Biochemist: The target is a MarR family DNA-binding transcriptional regulator, with this sequence: MKKFKTGELLGKSSRLLSNKLTQGLTKHQIELTPEQWMVLEVLVNEPKSQKEICEITLKNKASINSLVSNLIKTGLVSKSVSESDKRNNVISITDLGIQIKKASNQVASETLDIALEGLSSKDIETLNGYLLKIKNNLIK

The starting design is an 83-residue minibinder: SELAELREFVAAARKLVRRLVRSRDQSDGKFRSHRSYVRYIRGKTNGSKTVSAGDKAVLNAALDDLERQLDRAEARYLVRIAQ

Here is the predicted structure of the unmutated complex.
Amino acid sequence: MKKFKTGELLGKSSRLLSNKLTQGLTKHQIELTPEQWMVLEVLVNEPKSQKEICEITLKNKASINSLVSNLIKTGLVSKSVSESDKRNNVISITDLGIQIKKASNQVASETLDIALEGLSSKDIETLNGYLLKIKNNLIK
Amino acid sequence: SELAELREFVAAARKLVRRLVRSRDQSDGKFRSHRSYVRYIRGKTNGSKTVSAGDKAVLNAALDDLERQLDRAEARYLVRIAQ
């Protein structure tokens, strides 16, 4: 059935893309995992609570807690208590985190250029539309 | 230009390393991430096809100094936490 092939391709493509990004980061001596890269991407424009990071990344609390803890330990993010709700922590990207994110963005761009080779801008827009529809169906 | 971009990377690294060296909030992870960033810049510098050998030598000398600063600060940190 065509839908089983779609599921297989989504899973394999996601793993291959993540593996390729990891290889590129290692090649450029950037000690950052693809999951940590995603957390930095979420934080690049403004601080967020751990709950918000979970919601945006679609990861559970334990996973985000572990990722944030490691990023604090390496100095890429910092944690503080929210002034509006003292039971909530606010996570911010640091100056080092911004520089590492900039470096890793170059690697991510190169990785995507490889993965998307042979696809036109129109093909990519169409693919993004399909992927967004799938995501929205699964979030409900 | 690529040379101007590399000089900006080195300037940013110098600021970050100075901040870490002077910080009371140091960790193995922070030394590792700062060293990783310096090594990233070195890789970009050495891999450039447009930057002259002379300019590469100047950039690498600055990066060597930053690694020495990190090495010295990490050594002091390790002595401190061993007590």

Where do they meet?

Structural biologist: The binder's first two helices and their connecting loop cover target residues around His28 to Glu31, Lys73 to Gly75, and a helix running from Asp95 past Gln106. All structures and shifts in binding here are computed, and none is confirmed by measurement.

Biochemist: What happens when the binder changes Ser27 to Tyr and Lys30 to Asp?

Structural biologist: That is predicted to diminish binding sharply. Ser27, in the loop, hydrogen-bonds to the backbone of target Lys73, and Lys30, in helix 2, rests against target Gly75. Both replacements only graze the target, so either could be responsible.

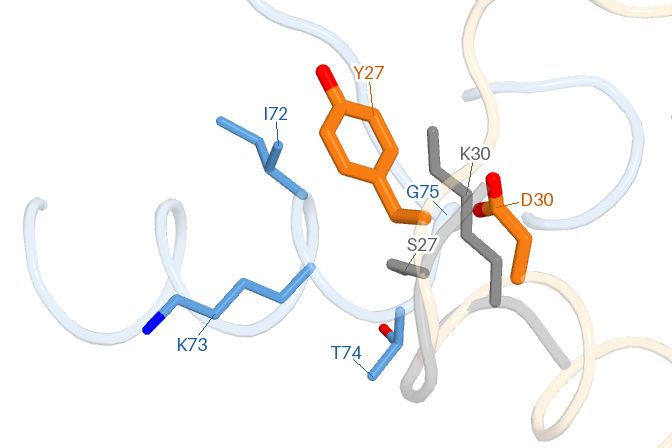
Ser27 to Tyr and Lys30 to Asp near target Lys73 to Gly75, with old side chains gray, new ones orange and target residues blue. In every panel, a dashed line is a polar contact in that particular model; a bond that most other predictions lack is treated as absent in the text.

Biochemist: And Leu16 to Gln with Ser27 to His?

Structural biologist: This step is expected to hurt badly. Leu16, in helix 1, lies against target Asp95, Leu96 and Gln99. Glutamine loses Gln99 and probably suits the greasy Leu96 less well. His27 touches target Lys73 without the hydrogen bond.

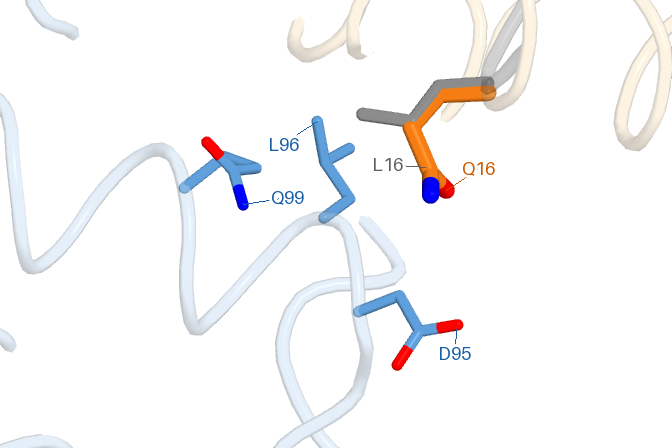
Leu16 to Gln beside target Asp95, Leu96 and Gln99.

Biochemist: What about Gly29 to Asn and Ser33 to His, in helix 2?

Structural biologist: The design is predicted to bind far worse. Asn29 meets target Thr74, and His33 reaches target Glu31 and Leu76, but the hydrogen bond from Ser33 to the Thr74 backbone disappears. So does Ser27's bond, suggesting that the added bulk displaces the loop.

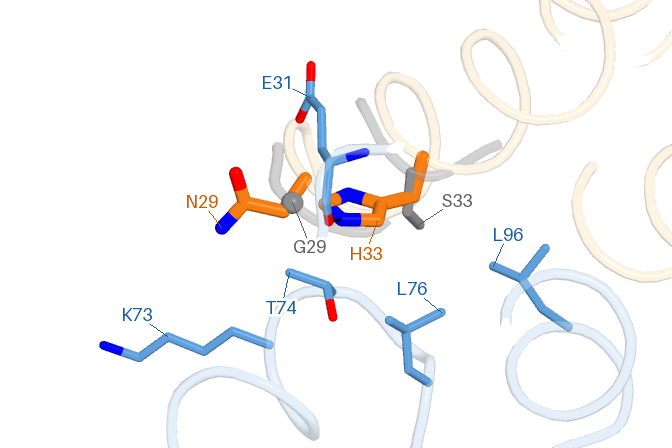
Gly29 to Asn and Ser33 to His near target Glu31, Lys73, Thr74 and Leu76.

Biochemist: Phe9 to Tyr with Gly29 to Tyr?

Structural biologist: Together they are expected to hurt. Tyr9, in helix 1, merely brushes the target. Tyr29 leans on target Lys73 and Thr74, which glycine hardly reaches, and Ser27 again loses its bond. A side chain at 29 may crowd this corner.

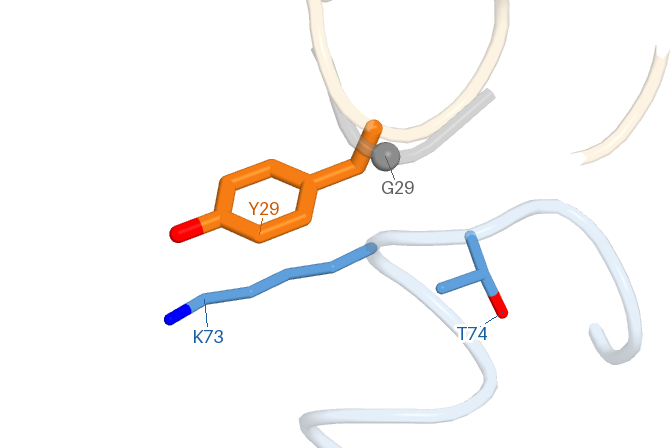
Gly29 to Tyr beside target Lys73 and Thr74.

Biochemist: How about Ser36 to Gln and Tyr37 to Ile, in helix 2?

Structural biologist: They are predicted to diminish binding. Gln36 bonds to the backbone of target Glu31, where serine bonds to that of Gln29. Ile37 keeps target Gln99 and Ile100, but gives up tyrosine's contact with Leu96 and its hydrogen bond to Gln99. Contacts gained elsewhere apparently don't compensate.

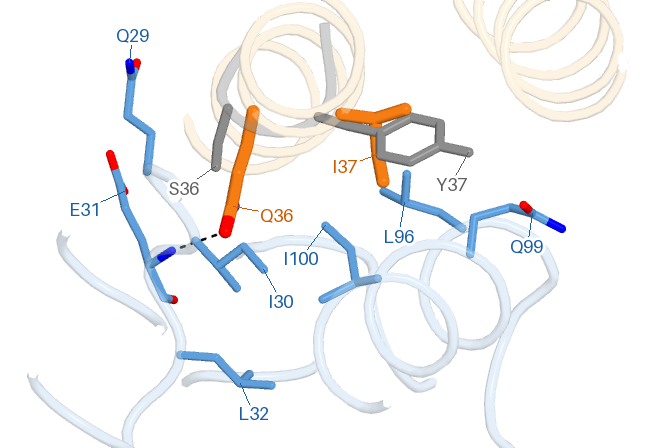
Ser36 to Gln and Tyr37 to Ile near target Gln29, Glu31, Leu96, Gln99 and Ile100.

Biochemist: Glu5 to Met and Arg39 to Glu?

Structural biologist: This variant is predicted to bind worse. In helix 1, position 5 loses its faint touch on target Gln106. In helix 2, Glu39 still meets target Gln29, but puts a negative charge near target Glu31, which may repel it.

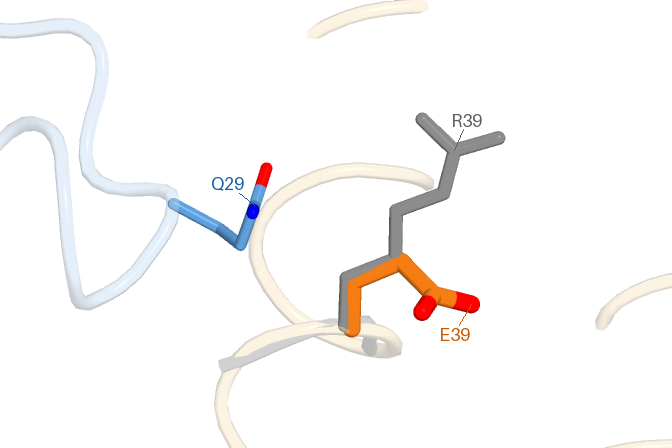
Arg39 to Glu beside target Gln29.

Biochemist: What do Leu20 to Phe and Gly43 to Tyr do?

Structural biologist: They are predicted to boost binding, and both carry forward in the new incumbent, our best design so far. Tyr43 extends helix 2's contact surface onto target Lys27 and His28, which glycine cannot reach, and binder Glu5 gains a hydrogen bond to target Gln106. Position 20, in helix 1, has no lasting target contact before or after, though an indirect effect is possible.

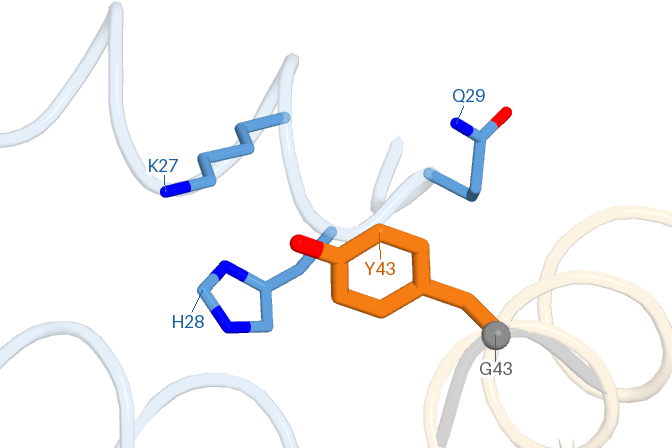
Gly43 to Tyr beside target Lys27, His28 and Gln29.

Biochemist: Arg19 to Tyr with Arg39 to Gly?

Structural biologist: That is expected to hurt. In the incumbent, Arg19 in helix 1 forms a salt bridge with target Asp95, and Arg39 forms one with target Glu31. Both vanish, and Gly39 scarcely reaches target Gln29. These acids seem to favor positive partners.

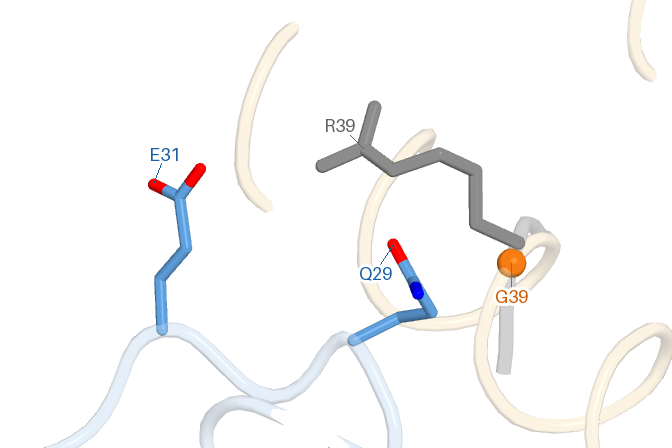
Arg39 to Gly near target Gln29 and Glu31.

Biochemist: And Ser27 to Asp with Ser33 to Met?

Structural biologist: Predicted binding is about unchanged, so the incumbent stays. Both serines' bonds to the target backbone go, but flexible Met33 spreads over target Leu76, Leu96 and Ile100. Hydrophobic contact may repay the loss, so neither bond looks indispensable.

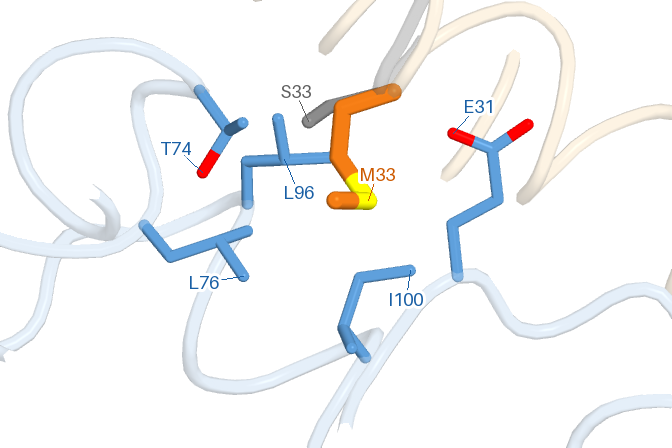
Ser33 to Met among target Glu31, Thr74, Leu76, Leu96 and Ile100.

Biochemist: What about Leu16 to Phe and Arg32 to His?

Structural biologist: The pair is predicted to diminish binding greatly. Phe16 keeps target Gln99 but loses Asp95 and Leu96, suggesting that shape matters as well as greasiness. His32, in helix 2, adds a hydrogen bond to target Glu31, yet binder Ser36 loses its bonds to the backbone of target Gln29 and Glu31.

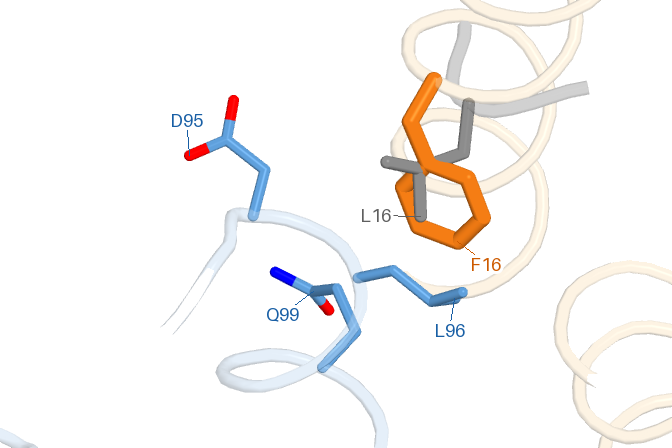
Leu16 to Phe beside target Asp95, Leu96 and Gln99.

Biochemist: Glu5 to Asn and Ser33 to Asp?

Structural biologist: These are expected to hurt severely. The complex cannot be modelled reliably, so the new contacts are unknown. Aspartate might bury a charge in the hydrophobic patch that methionine reaches, and Glu5's bond to target Gln106 is also at stake.

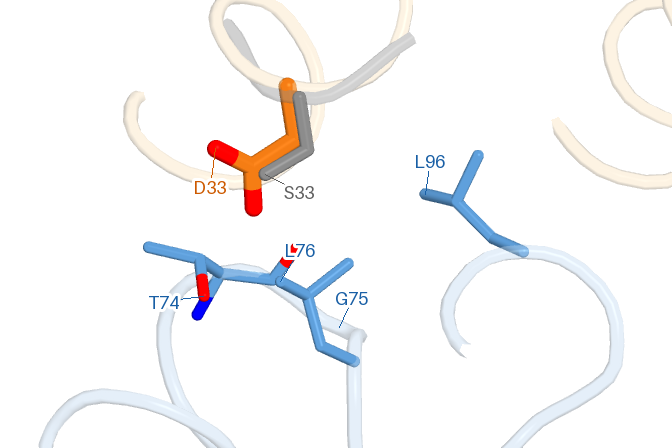
Ser33 to Asp, laid onto the earlier design's pose, near target Thr74, Leu76 and Leu96.

Biochemist: Phe9 to Met with Tyr43 to Ser?

Structural biologist: Binding is predicted to stay much the same, and neither change is kept. Phe9 only skims the target and Met9 makes no lasting contact. Ser43 gives up target Lys27 and His28, and Arg39's salt bridge goes too. The contacts don't explain this tolerance, which cautions against crediting Tyr43 alone for the earlier gain.

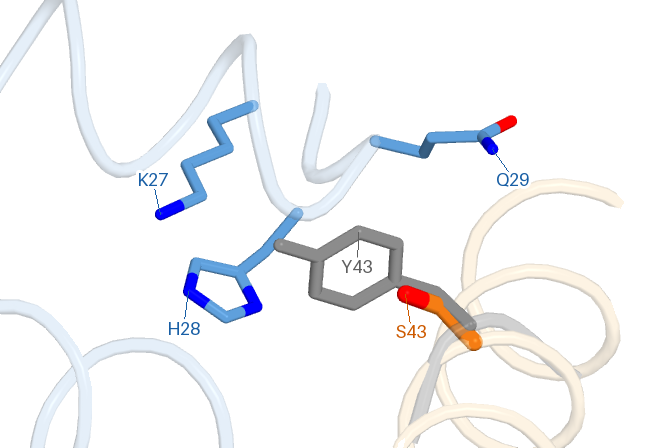
Tyr43 to Ser near target Lys27, His28 and Gln29.

Biochemist: And Arg32 to His with Arg39 to Lys?

Structural biologist: The design is predicted to bind worse. Lys39 keeps the charge and the contact with target Gln29, but not the bridge to Glu31, perhaps because it is shorter. His32 again bonds to target Glu31 while Ser36 loses its backbone bonds, which points to histidine as the disturbance.

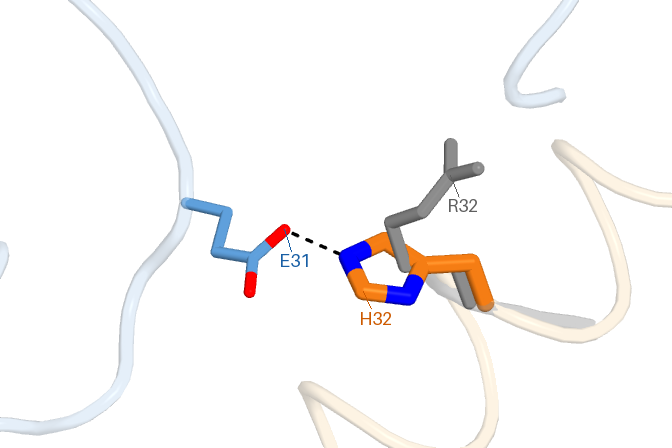
Arg32 to His beside target Glu31.

Biochemist: What about Ser27 to Asn and Tyr37 to Leu?

Structural biologist: This step is expected to help, and both changes join the incumbent. Asn27 preserves the bond to the backbone of target Lys73. Leu37 keeps only its contact with target Gln99, and Glu5, Arg32 and Arg39 also lose contacts. However, binder Phe9 now meets target Ala103, and binder Lys44 forms a salt bridge with target Glu110. The helices may settle differently, though neither change can claim that alone.

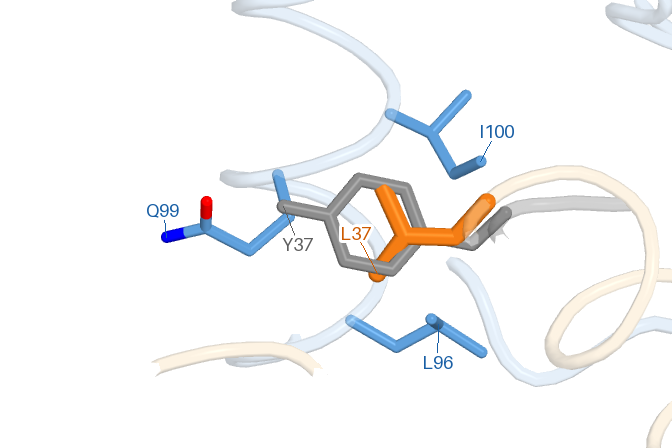
Tyr37 to Leu beside target Leu96, Gln99 and Ile100.

Biochemist: Lys30 to Tyr and Tyr40 to Asp?

Structural biologist: They are predicted to diminish binding drastically, leaving no trustworthy model of the complex. In the incumbent, Tyr40 on helix 2 nestles among target His28, Ile30 and Ala103 and hydrogen-bonds to Gln106. A short, charged aspartate probably cannot fill that space, though replacing Lys30 beside target Gly75 may also matter.

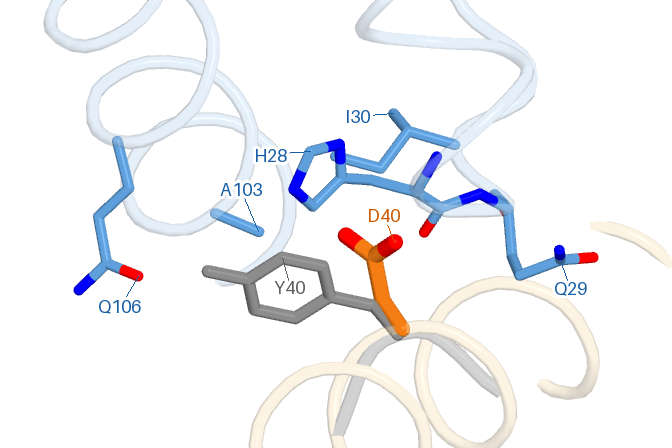
Tyr40 to Asp, laid onto the earlier design's pose, near target His28, Ile30, Ala103 and Gln106.

Biochemist: Glu5 to Met with Phe9 to His?

Structural biologist: That is expected to hurt. Position 5 grazes target Gln106 either way. Phe9 now lies against target Lys102 and Ala103, and the more polar histidine loses both, while binder Ala12 slips off target Gln99. Position 9 seems the likelier cause.

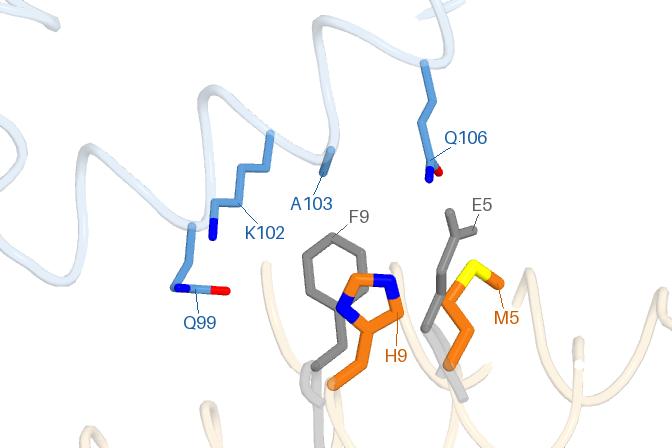
Glu5 to Met and Phe9 to His near target Gln99, Lys102, Ala103 and Gln106.

Biochemist: Which design comes out best?

Structural biologist: The one combining Leu20 to Phe, Ser27 to Asn, Tyr37 to Leu and Gly43 to Tyr. It is predicted to bind far better than the start, with a confidently modelled interface: SELAELREFVAAARKLVRRFVRSRDQNDGKFRSHRSLVRYIRYKTNGSKTVSAGDKAVLNAALDDLERQLDRAEARYLVRIAQ

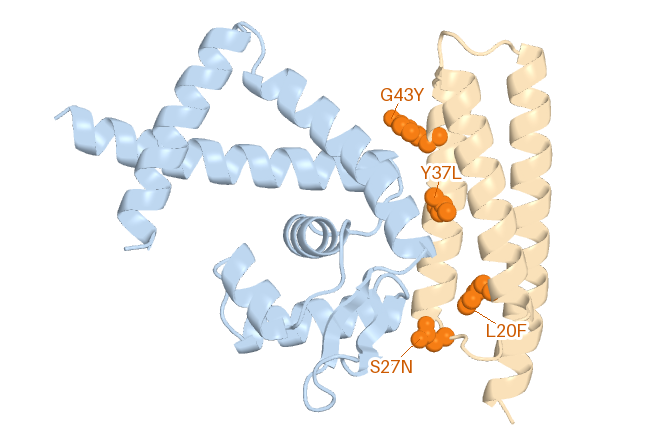
The whole final complex, with the target pale blue, the binder pale orange and side chains that differ from the start as orange spheres.

Biochemist: So what does this target want from a binder?

Structural biologist: Every step pairs changes, so single positions remain inferences. The predictions favor hydrophobic side chains along the target's Asp95 to Gln106 helix: Phe9, Leu16 and Leu37, with Tyr40 bridging across to target His28 and Ile30. They favor compact polar residues, Asn27, Ser33 and Ser36, bonding to the target backbone, although methionine appears tolerable at 33. Positive partners suit the target's acids: Arg19 for Asp95, Arg32 and Arg39 near Glu31, and Lys44 for Glu110. Tyr43 adds contact but seems optional. They disfavor bulk at 29, aromatic rings at 16, 27 and 32, polar replacements at 16, and acids at 30, 33, 39 and 40.